The starting design was an antibody Fv, modelled against a bacterial serine protease with its heavy and light chains sharing a patch of loops, strand and helix toward the target's C terminus.

Target sequence: MPHPPTAPPADDPPSDGPTANDEPAPGERGALCGTRGATPCGEGLQCIHPIEADCGATDRPGRCEPRPEACTQIYRPVCGCDGRTYGNECDAHMHGVSARREGEC

Starting design: VH: EVQLVESGGGLVQPGGSLRLSCAASGFILSNYAIHWVRQAPGKGLEWVASIDLVSGDTYYADSVKGRFTISADTSKNTAYLQMNSLRAEDTAVYYCARMDSGIPGLFDFVYWGQGTLVTVSS VL: DIQMTQSPSSLSASVGDRVTITCRASQSIGSALAWYQQKPGKAPKLLIYSASNLLSGVPSRFSGSRSGTDFTLTISSLQPEDFATYYCQQNYDYPRTFGEGTKVEIK

A model of the two together, with the target as the first chain:
Amino acid sequence: MPHPPTAPPADDPPSDGPTANDEPAPGERGALCGTRGATPCGEGLQCIHPIEADCGATDRPGRCEPRPEACTQIYRPVCGCDGRTYGNECDAHMHGVSARREGEC
Amino acid sequence: EVQLVESGGGLVQPGGSLRLSCAASGFILSNYAIHWVRQAPGKGLEWVASIDLVSGDTYYADSVKGRFTISADTSKNTAYLQMNSLRAEDTAVYYCARMDSGIPGLFDFVYWGQGTLVTVSS
Amino acid sequence: DIQMTQSPSSLSASVGDRVTITCRASQSIGSALAWYQQKPGKAPKLLIYSASNLLSGVPSRFSGSRSGTDFTLTISSLQPEDFATYYCQQNYDYPRTFGEGTKVEIK
């Protein structure tokens, strides 16, 4: 009698309730990314960390997002995770970079 | 290849009107902002107006507010500057310009047209 | 409005000289400062963006720097083709504003 496959860590922190079925499939738009064990984002998507995620430094997740095709010319600089100053957060995302913080580097 | 071509300049009397065109090719206008910059003969550069087609916002220099209107027709890939109540001090070469979205952090004018001359004289 | 005070208004220099042009903003603009070159009868050409970043294809003798609200364009060894008028411009806020220009004449 084959041993039933061990469920993936069933003792993950409990996540009950209605949001469990709304999560995008791994690697799809809106899926979590950039953490240990996360599926890489699919073709045409990039892993974008919000500023509070500090470029993923503490295993904090990002989300898979398409690269913006256009940005406004509003100067609201951010310091990118690559150490470059971008003219705004959209500009950083257009170039594949998450924002580390508001303001110039 | 990105190109901007201005047209519509000419001689006009004070109080008259002109509409300048900035015909864009090699890119989709609605993904960008278009800027008008002018230069009076023998003088420096002056920013005039901008239209940000991503946000829909428009901006004007104080010297032209209420007299000039910037607009665009995305179906013609063309931006416009409607100039009303023209004054002698509006005499200048008018350039349209665009930034280059391919360079991170570059929010300055990389592409310029050849310019079109507006002369406001009695 | 942000005023850009550019100096000198003109200068003459010999081929090989180090040339320095300055631009001061009337308030903090961070590094939101560009330098343009304009030759007679031509549209302006962007040289430097974000105070110090050299645009691709621009000769390495051009450099930009910032100290607070003071910005400097340096041509380390002036060449005959550098005869032109130079403008700074801030892109921190609207209205966009240019400096008055510096005409560089080669003797």
């Amino acid at each position: 009698m084959p041993h039933p496959p061990t469920a993936p860590p069933a003792d993950d922190p409990p996540s009950d309730g209605p949001t469990a079925n709304d999560e995008p499939a791994p690697g799809e738009r809106g899926a979590l990314c950039g953490t240990r064990g996360a599926t890489p984002c699919g073709e045409g998507l990039q892993c974008i960390h919000p500023i509070e995620a500090d470029c993923g430094a503490t295993d904090r997740p990002g989300r898979c997002e398409p690269r913006p095709e256009a940005c406004t010319q509003i100067y609201r600089p951010v310091c990118g995770c690559d150490g470059r100053t971008y003219g705004n957060e959209c500009d950083a995302h257009m170039h594949g970079v998450s924002a580390r913080r508001e303001g110039e580097c | 290849e990105v190109q901007l071509v201005e047209s519509g300049g000419g001689l006009v009397q004070p109080g008259g009107s002109l509409r300048l065109s900035c015909a864009a090719s090699g890119f989709i206008l609605s993904n960008y902002a278009i800027h008008w910059v002018r230069q009076a003969p023998g003088k420096g550069l002056e920013w005039v107006a901008s239209i940000d087609l991503v946000s829909g916002d428009t901006y004007y220099a104080d010297s032209v507010k209420g007299r000039f209107t910037i607009s665009a027709d995305t179906s013609k890939n063309t931006a416009y500057l409607q100039m009303n109540s023209l004054r002698a001090e509006d005499t200048a070469v008018y350039y349209c310009a665009r930034m280059d979205s391919g360079i991170p952090g570059l929010f300055d004018f990389v592409y310029w047209g050849q310019g079109t001359l507006v002369t406001v004289s009695s | 409005d942000i005023q850009m005070t550019q100096s000198p208004s003109s200068l003459s220099a010999s081929v090989g000289d180090r040339v320095t042009i300055t631009c001061r903003a009337s308030q903090s603009i961070g590094s939101a400062l560009a330098w343009y070159q304009q030759k007679p009868g031509k549209a302006p050409k962007l040289l430097i963006y974000s105070a110090s970043n050299l645009l691709s294809g621009v000769p390495s003798r051009f450099s930009g720097s910032r100290s607070g609200t003071d910005f400097t364009l340096t041509i380390s060894s002036l060449q005959p083709e550098d005869f032109a008028t130079y403008y700074c411009q801030q892109n921190y806020d609207y209205p966009r504003t240019f400096g008055e220009g510096t005409k560089v004449e080669i003797k």

Every structure and every effect on binding described here came from computational prediction, and none was measured. Numbering is sequential along each chain rather than by an antibody scheme. Binder residues are marked heavy or light, and all others are the target's.

Heavy CDR-H3 occupied the middle of the site. Heavy Pro104 lay against target Arg84, Tyr86 and His95, and heavy Phe107 against Gln73, Gly87, Asn88 and Asp91, while the backbones of heavy Ser101 and heavy Gly105 hydrogen-bonded to helical His95 and Asp91, respectively. The other heavy loops met the target stretch from Ala70 to Gln73. Light Ala32 and light Tyr92 rested on Tyr75, and Glu104 was held by the backbone of light Ser31 and a salt bridge from light Arg66.

## Trial 1: CDR-H2 and two light loops

Heavy p.Val54Ile + heavy p.Ser55Asp + light p.Leu55Glu + light p.Tyr94Pro ranked far worse than the start. Heavy Val54 had sat against Cys71 and Thr72, whereas the other three had little or no contact. The variant could not be placed reliably, so its contacts offered no explanation.

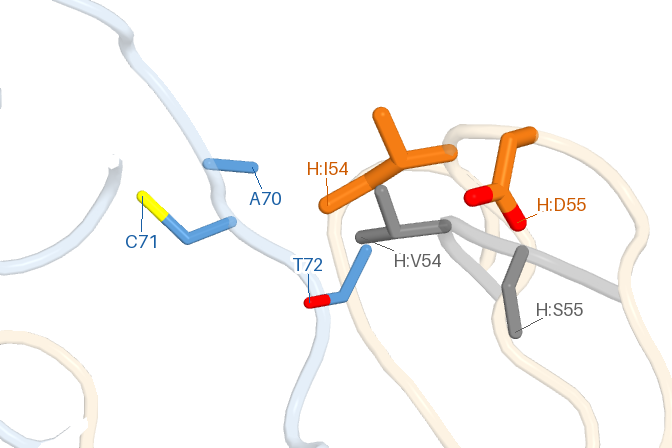
Heavy p.Val54Ile + heavy p.Ser55Asp beside target Ala70, Cys71 and Thr72, with old side chains gray, new ones orange and target residues blue. The close-ups each come from a single predicted structure, whose polar contacts are dashed; the text goes by what most predictions agree on, which may be fewer bonds.

## Trial 2: Heavy 104 and light 92

With heavy p.Pro104Ile + light p.Tyr92Phe, the design ranked worse, and its pose was uncertain. Proline had offered a compact ring to Arg84, Tyr86 and His95 while restricting the CDR-H3 backbone. Isoleucine may have disturbed both roles, though the hydroxyl lost from light Tyr92, next to Tyr75, could also have mattered.

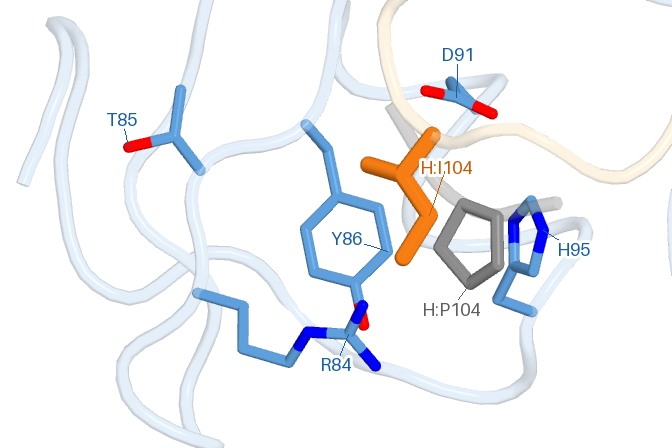
Heavy p.Pro104Ile with target Arg84, Tyr86, Asp91 and His95.

## Trial 3: Heavy 52

On its own, heavy p.Asp52Glu ranked worse. The aspartate in CDR-H2 had touched Thr72 and hydrogen-bonded to the Gln73 backbone. An extra methylene may have upset that geometry, but there was no dependable pose to check. The start remained the working design.

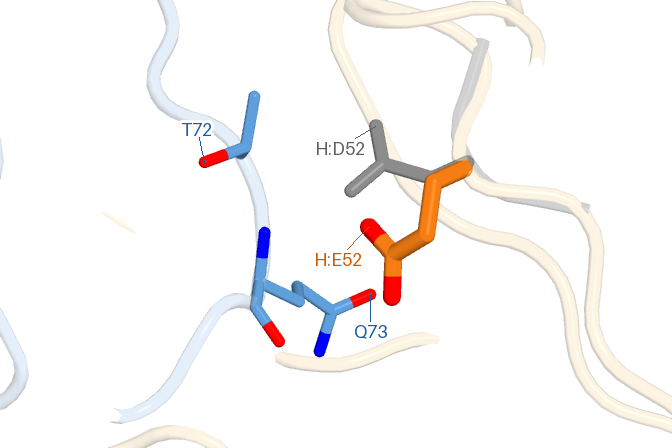
Heavy p.Asp52Glu, laid onto the earlier design's pose, near target Thr72 and Gln73.

## Trial 4: Light 30

Light p.Gly30Leu ranked far better and became the working design. Glycine at this CDR-L1 position had only grazed Glu104. Leucine reached Tyr75, Pro77 and Glu104, and neighbouring light Ser31 gained a further hydrogen bond to Glu104. The likely benefit was a nonpolar side chain covering tyrosine and proline rings that glycine could not reach.

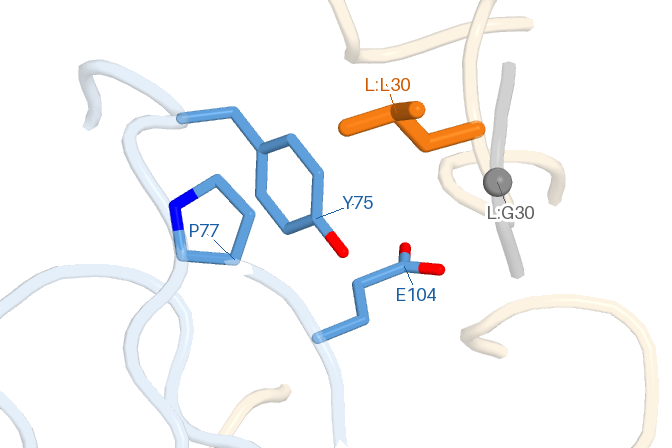
Light p.Gly30Leu with target Tyr75, Pro77 and Glu104.

## Trial 5: Heavy 52 and 99

The pair heavy p.Asp52Glu + heavy p.Met99Arg ranked better, and both were carried forward. In CDR-H3, heavy Arg99 kept methionine's contact with Gln73 and added a salt bridge to Asp91. Heavy Glu52 preserved the aspartate's interactions and also leaned on Gln73, to which the backbone of heavy Phe107 now hydrogen-bonded. Since the glutamate alone had ranked worse, the arginine was the likelier source of the gain. It was never tried alone, however, and light Leu30 had arrived in between.

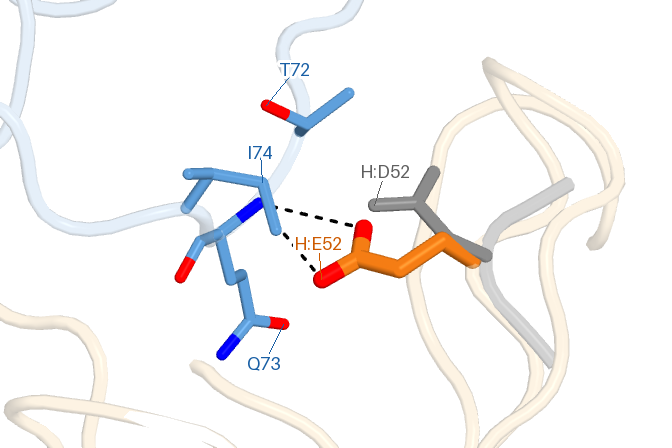
Heavy p.Asp52Glu alongside target Thr72, Gln73 and Ile74.

## Trial 6: Heavy 102

Heavy p.Gly102Asn ranked worse than the working design. Both residues merely brushed His95, and firmer contact between light Leu30 and Pro77 did not explain the drop. CDR-H3 may have needed glycine's backbone freedom here.

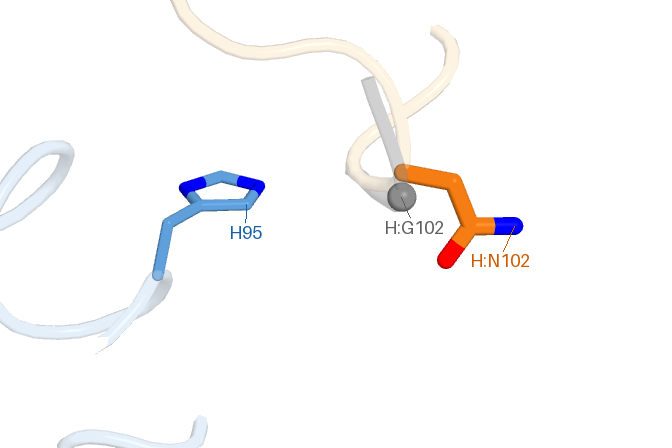
Heavy p.Gly102Asn near target His95.

## Trial 7: Heavy 31 and 102

Combining heavy p.Asn31Ser + heavy p.Gly102Asp gave a worse ranking. Heavy Asn31 in CDR-H1 had rested on Ala70, but the shorter serine only skimmed Glu69, Ala70 and Cys71. The aspartate stayed marginal to His95, and heavy Pro104 lost Arg84. This fitted a preference for glycine at heavy 102, although the serine could have shared the cost.

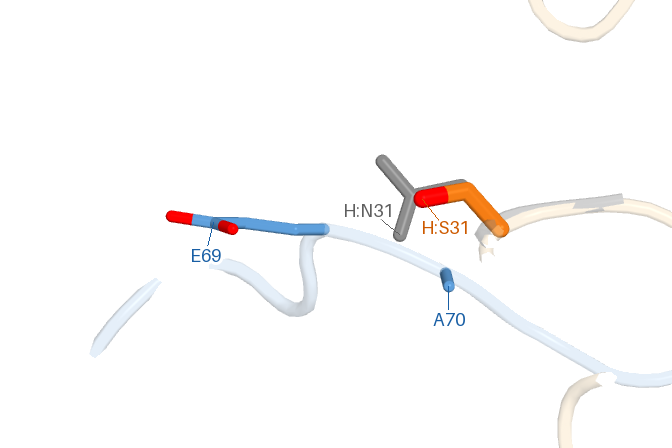
Heavy p.Asn31Ser beside target Glu69 and Ala70.

## Trial 8: Three aromatics and an isoleucine

Heavy p.Ile103Val + heavy p.Phe107Leu + light p.Tyr49Leu + light p.Tyr92Ser ranked far worse. Leucine at heavy 107 retained Gln73, Tyr75 and Gly87 but no longer reached Asn88 or Asp91, and light Ser92 hardly met Tyr75. Light framework position 49 lost a faint contact with Arg84, while heavy 103 remained at the edge of His95. Loss of aromatic surface was a plausible cause, though no single mutation was isolated.

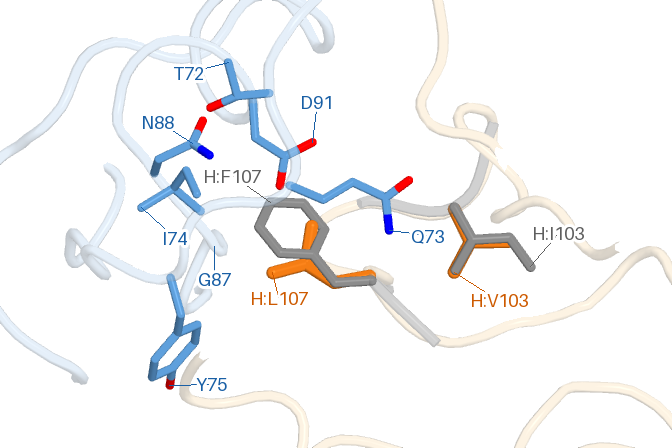
Heavy p.Phe107Leu + heavy p.Ile103Val with target Gln73, Tyr75, Gly87, Asn88 and Asp91.

## Trial 9: Light 49 and 91

The ranking was far worse for light p.Tyr49Val + light p.Asn91Ser. Local changes were small: valine gave up the glancing contact with Arg84, and serine in CDR-L3 grazed Gln73 as well as Tyr75. Farther away, heavy Asn31, heavy Ala33 and heavy Val54 lost Ala70, Gln73 and Cys71, respectively. One or both light residues may therefore have helped set how the whole Fv sat.

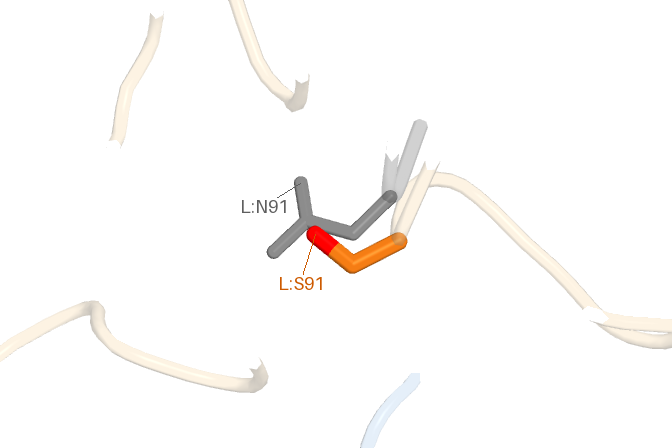
Light p.Asn91Ser, with no target residue close enough to be drawn.

## Trial 10: CDR-H1, CDR-H3 and CDR-L3

Heavy p.Tyr32Glu + heavy p.Ser101Lys + heavy p.Leu106Gly + light p.Asn91Tyr ranked better, and all four entered the working design. Heavy Lys101 kept the backbone bond to His95, lay along Met94 and hydrogen-bonded to the Glu69 backbone, as suits a long aliphatic chain with a polar tip. Light Tyr91 settled against Tyr75, which asparagine had scarcely reached. Heavy positions 32 and 106 had no stable target contact before or after.

Elsewhere, heavy Phe107 gained Ile74 but lost Asn88 and its backbone bond to Gln73, light Leu30 firmed up on Pro77, and heavy Asn31 left Ala70. The credit could not be divided among the four mutations.

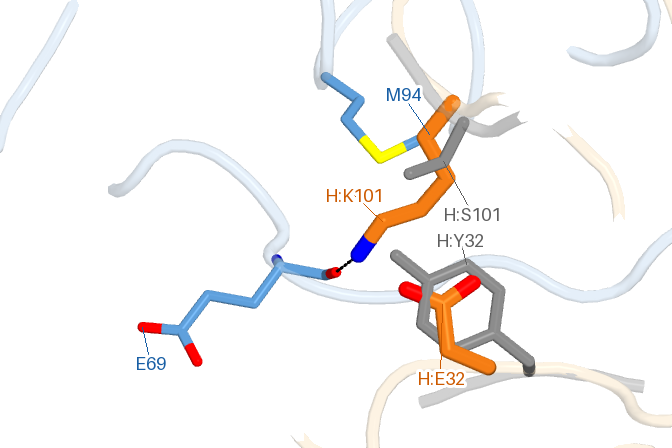
Heavy p.Ser101Lys + heavy p.Tyr32Glu with target Glu69 and Met94.

## Trial 11: Light 96

Light p.Arg96Ser ranked worse. The arginine had reached from CDR-L3 to hydrogen-bond with the Gln73 backbone, and serine was apparently too short to replace it. Heavy Val54 lost Cys71 and heavy Phe107 lost Ile74. Contacts regained by heavy Asn31 and heavy Phe107 did not make up the difference.

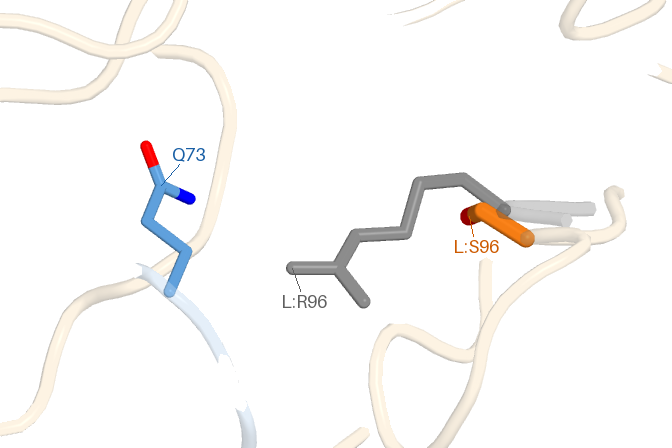
Light p.Arg96Ser near target Gln73.

## Trial 12: Heavy 105 and light 30

Introducing heavy p.Gly105Ser + light p.Leu30Phe made the design rank far worse. Serine kept the backbone bond to Asp91, but phenylalanine held only Glu104, giving up Tyr75 and Pro77, and heavy Val54 lost Cys71. The rigid ring perhaps fitted less well than leucine, though a side chain at heavy 105 may have carried its own cost.

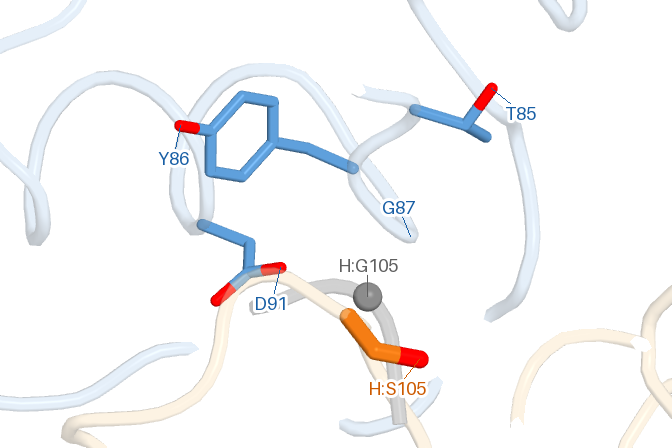
Heavy p.Gly105Ser with target Thr85, Tyr86, Gly87 and Asp91.

## Trial 13: Heavy 104 and light 30

Heavy p.Pro104Arg + light p.Leu30Asp ranked far worse. Neither new residue stayed in contact with the target, and heavy Gly105 lost its bond to Asp91 while heavy Val54 lost Cys71. Charges had replaced nonpolar side chains, and each may have been repelled: the arginine by target Arg84, the aspartate by target Glu104.

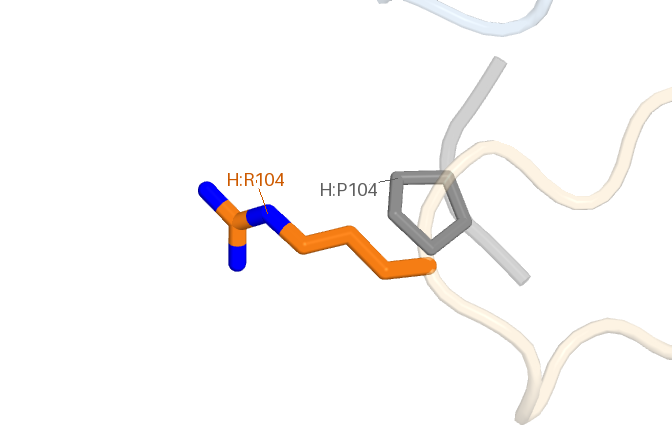
Heavy p.Pro104Arg, with the old binder laid onto the new pose and no target residue close enough to be drawn.

## Trial 14: Heavy 101

Heavy p.Lys101Val ranked about level with the working design, which kept its lysine. Valine preserved the Met94 contact and the backbone bond to His95 but lost the bond to Glu69. That bond seemed dispensable, or else was offset, since heavy Glu32 now met Ala70 and the Cys71 backbone, and heavy Phe107 regained Asn88.

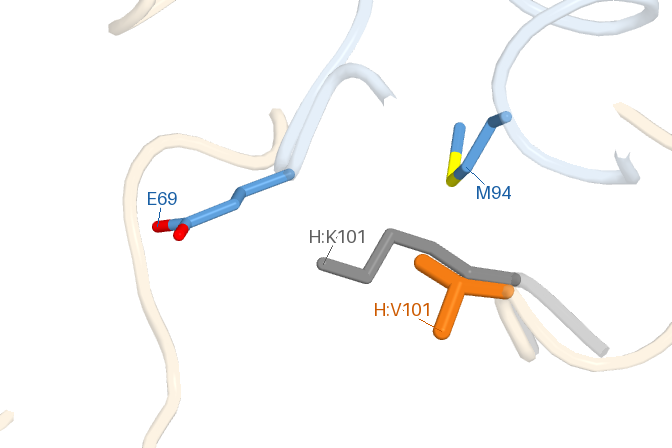
Heavy p.Lys101Val beside target Glu69 and Met94.

## Trial 15: CDR-L1 and CDR-L3

Together, light p.Leu30Phe + light p.Ala32Gly + light p.Tyr91Thr + light p.Tyr94Asn ranked far worse. This time phenylalanine kept Tyr75 and Pro77 but lost Glu104, again covering only part of leucine's footprint. Light Gly32 and light Asn94 retained just a trace of contact with Tyr75 and Ile74, respectively, and light Thr91 exchanged packing on Tyr75 for a hydrogen bond between backbones. Light Tyr92 picked up Arg76, but heavy Glu52 came away from Thr72 and Gln73, suggesting that the changes had shifted the fit along the target loop.

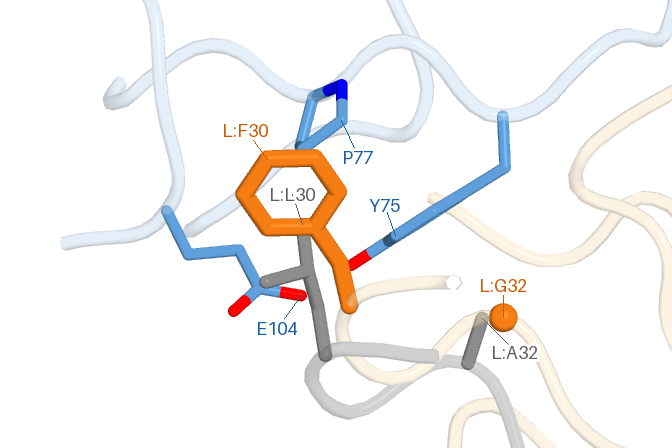
Light p.Leu30Phe + light p.Ala32Gly with target Tyr75, Pro77 and Glu104.

## Trial 16: Two positions on each chain

Heavy p.Tyr59Trp + heavy p.Gly105Lys + light p.Ser31Gly + light p.Tyr49Phe ranked far worse, with no trustworthy pose. Heavy Tyr59 and light Tyr49 had been peripheral. Lysine may have crowded the close backbone approach to Asp91, and glycine removed the light Ser31 hydroxyl beside Glu104, but either explanation remained conjecture.

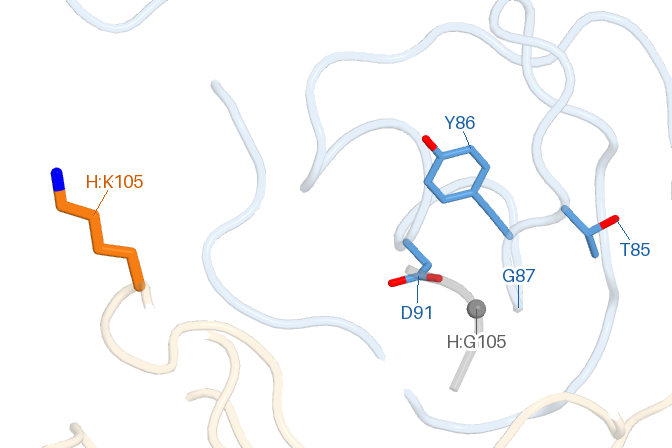
Heavy p.Gly105Lys, laid onto the earlier design's pose, near target Thr85, Tyr86, Gly87 and Asp91.

## The final design and the target's preferences

The best design was that of trial 10, which ranked far better than the start and had a confidently predicted interface. It carried heavy p.Tyr32Glu + heavy p.Asp52Glu + heavy p.Met99Arg + heavy p.Ser101Lys + heavy p.Leu106Gly + light p.Gly30Leu + light p.Asn91Tyr.

Final design: VH: EVQLVESGGGLVQPGGSLRLSCAASGFILSNEAIHWVRQAPGKGLEWVASIELVSGDTYYADSVKGRFTISADTSKNTAYLQMNSLRAEDTAVYYCARRDKGIPGGFDFVYWGQGTLVTVSS VL: DIQMTQSPSSLSASVGDRVTITCRASQSILSALAWYQQKPGKAPKLLIYSASNLLSGVPSRFSGSRSGTDFTLTISSLQPEDFATYYCQQYYDYPRTFGEGTKVEIK

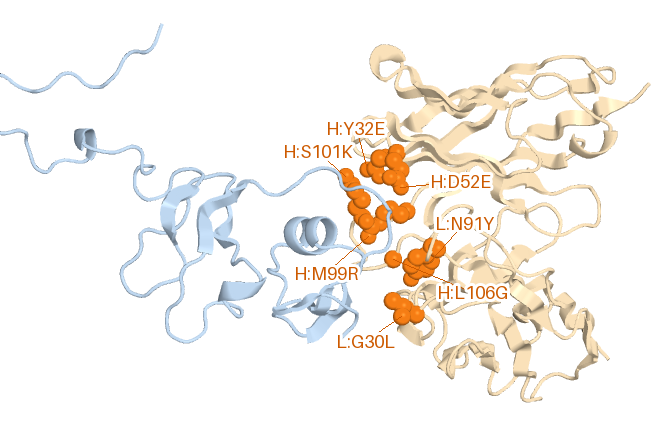
The whole final complex, with the target pale blue, the binder pale orange and side chains that differ from the start as orange spheres.

The predictions favored a binder that enclosed the target loop from Gln73 to Pro77. The clearest single gain was leucine at light 30, spanning Tyr75, Pro77 and Glu104. Light Ala32 and tyrosines at light 91, 92 and 94 extended the cover over Tyr75 and Ile74, with heavy Phe107 alongside. Polar groups surrounded this packing: heavy His35, heavy Glu52 and light Arg96 hydrogen-bonded to Gln73, heavy Arg99 paired with Asp91, and light Arg66 and light Ser31 held Glu104.

Against the strand and helix, the predictions favored keeping proline at heavy 104 and glycines at heavy 102 and 105, while heavy 101 accepted lysine or valine beside Met94. They disfavored shortening light Arg96 and, on evidence from combined mutations only, trimming the interface aromatics, replacing light Tyr49, or placing aspartate or phenylalanine at light 30 or arginine at heavy 104.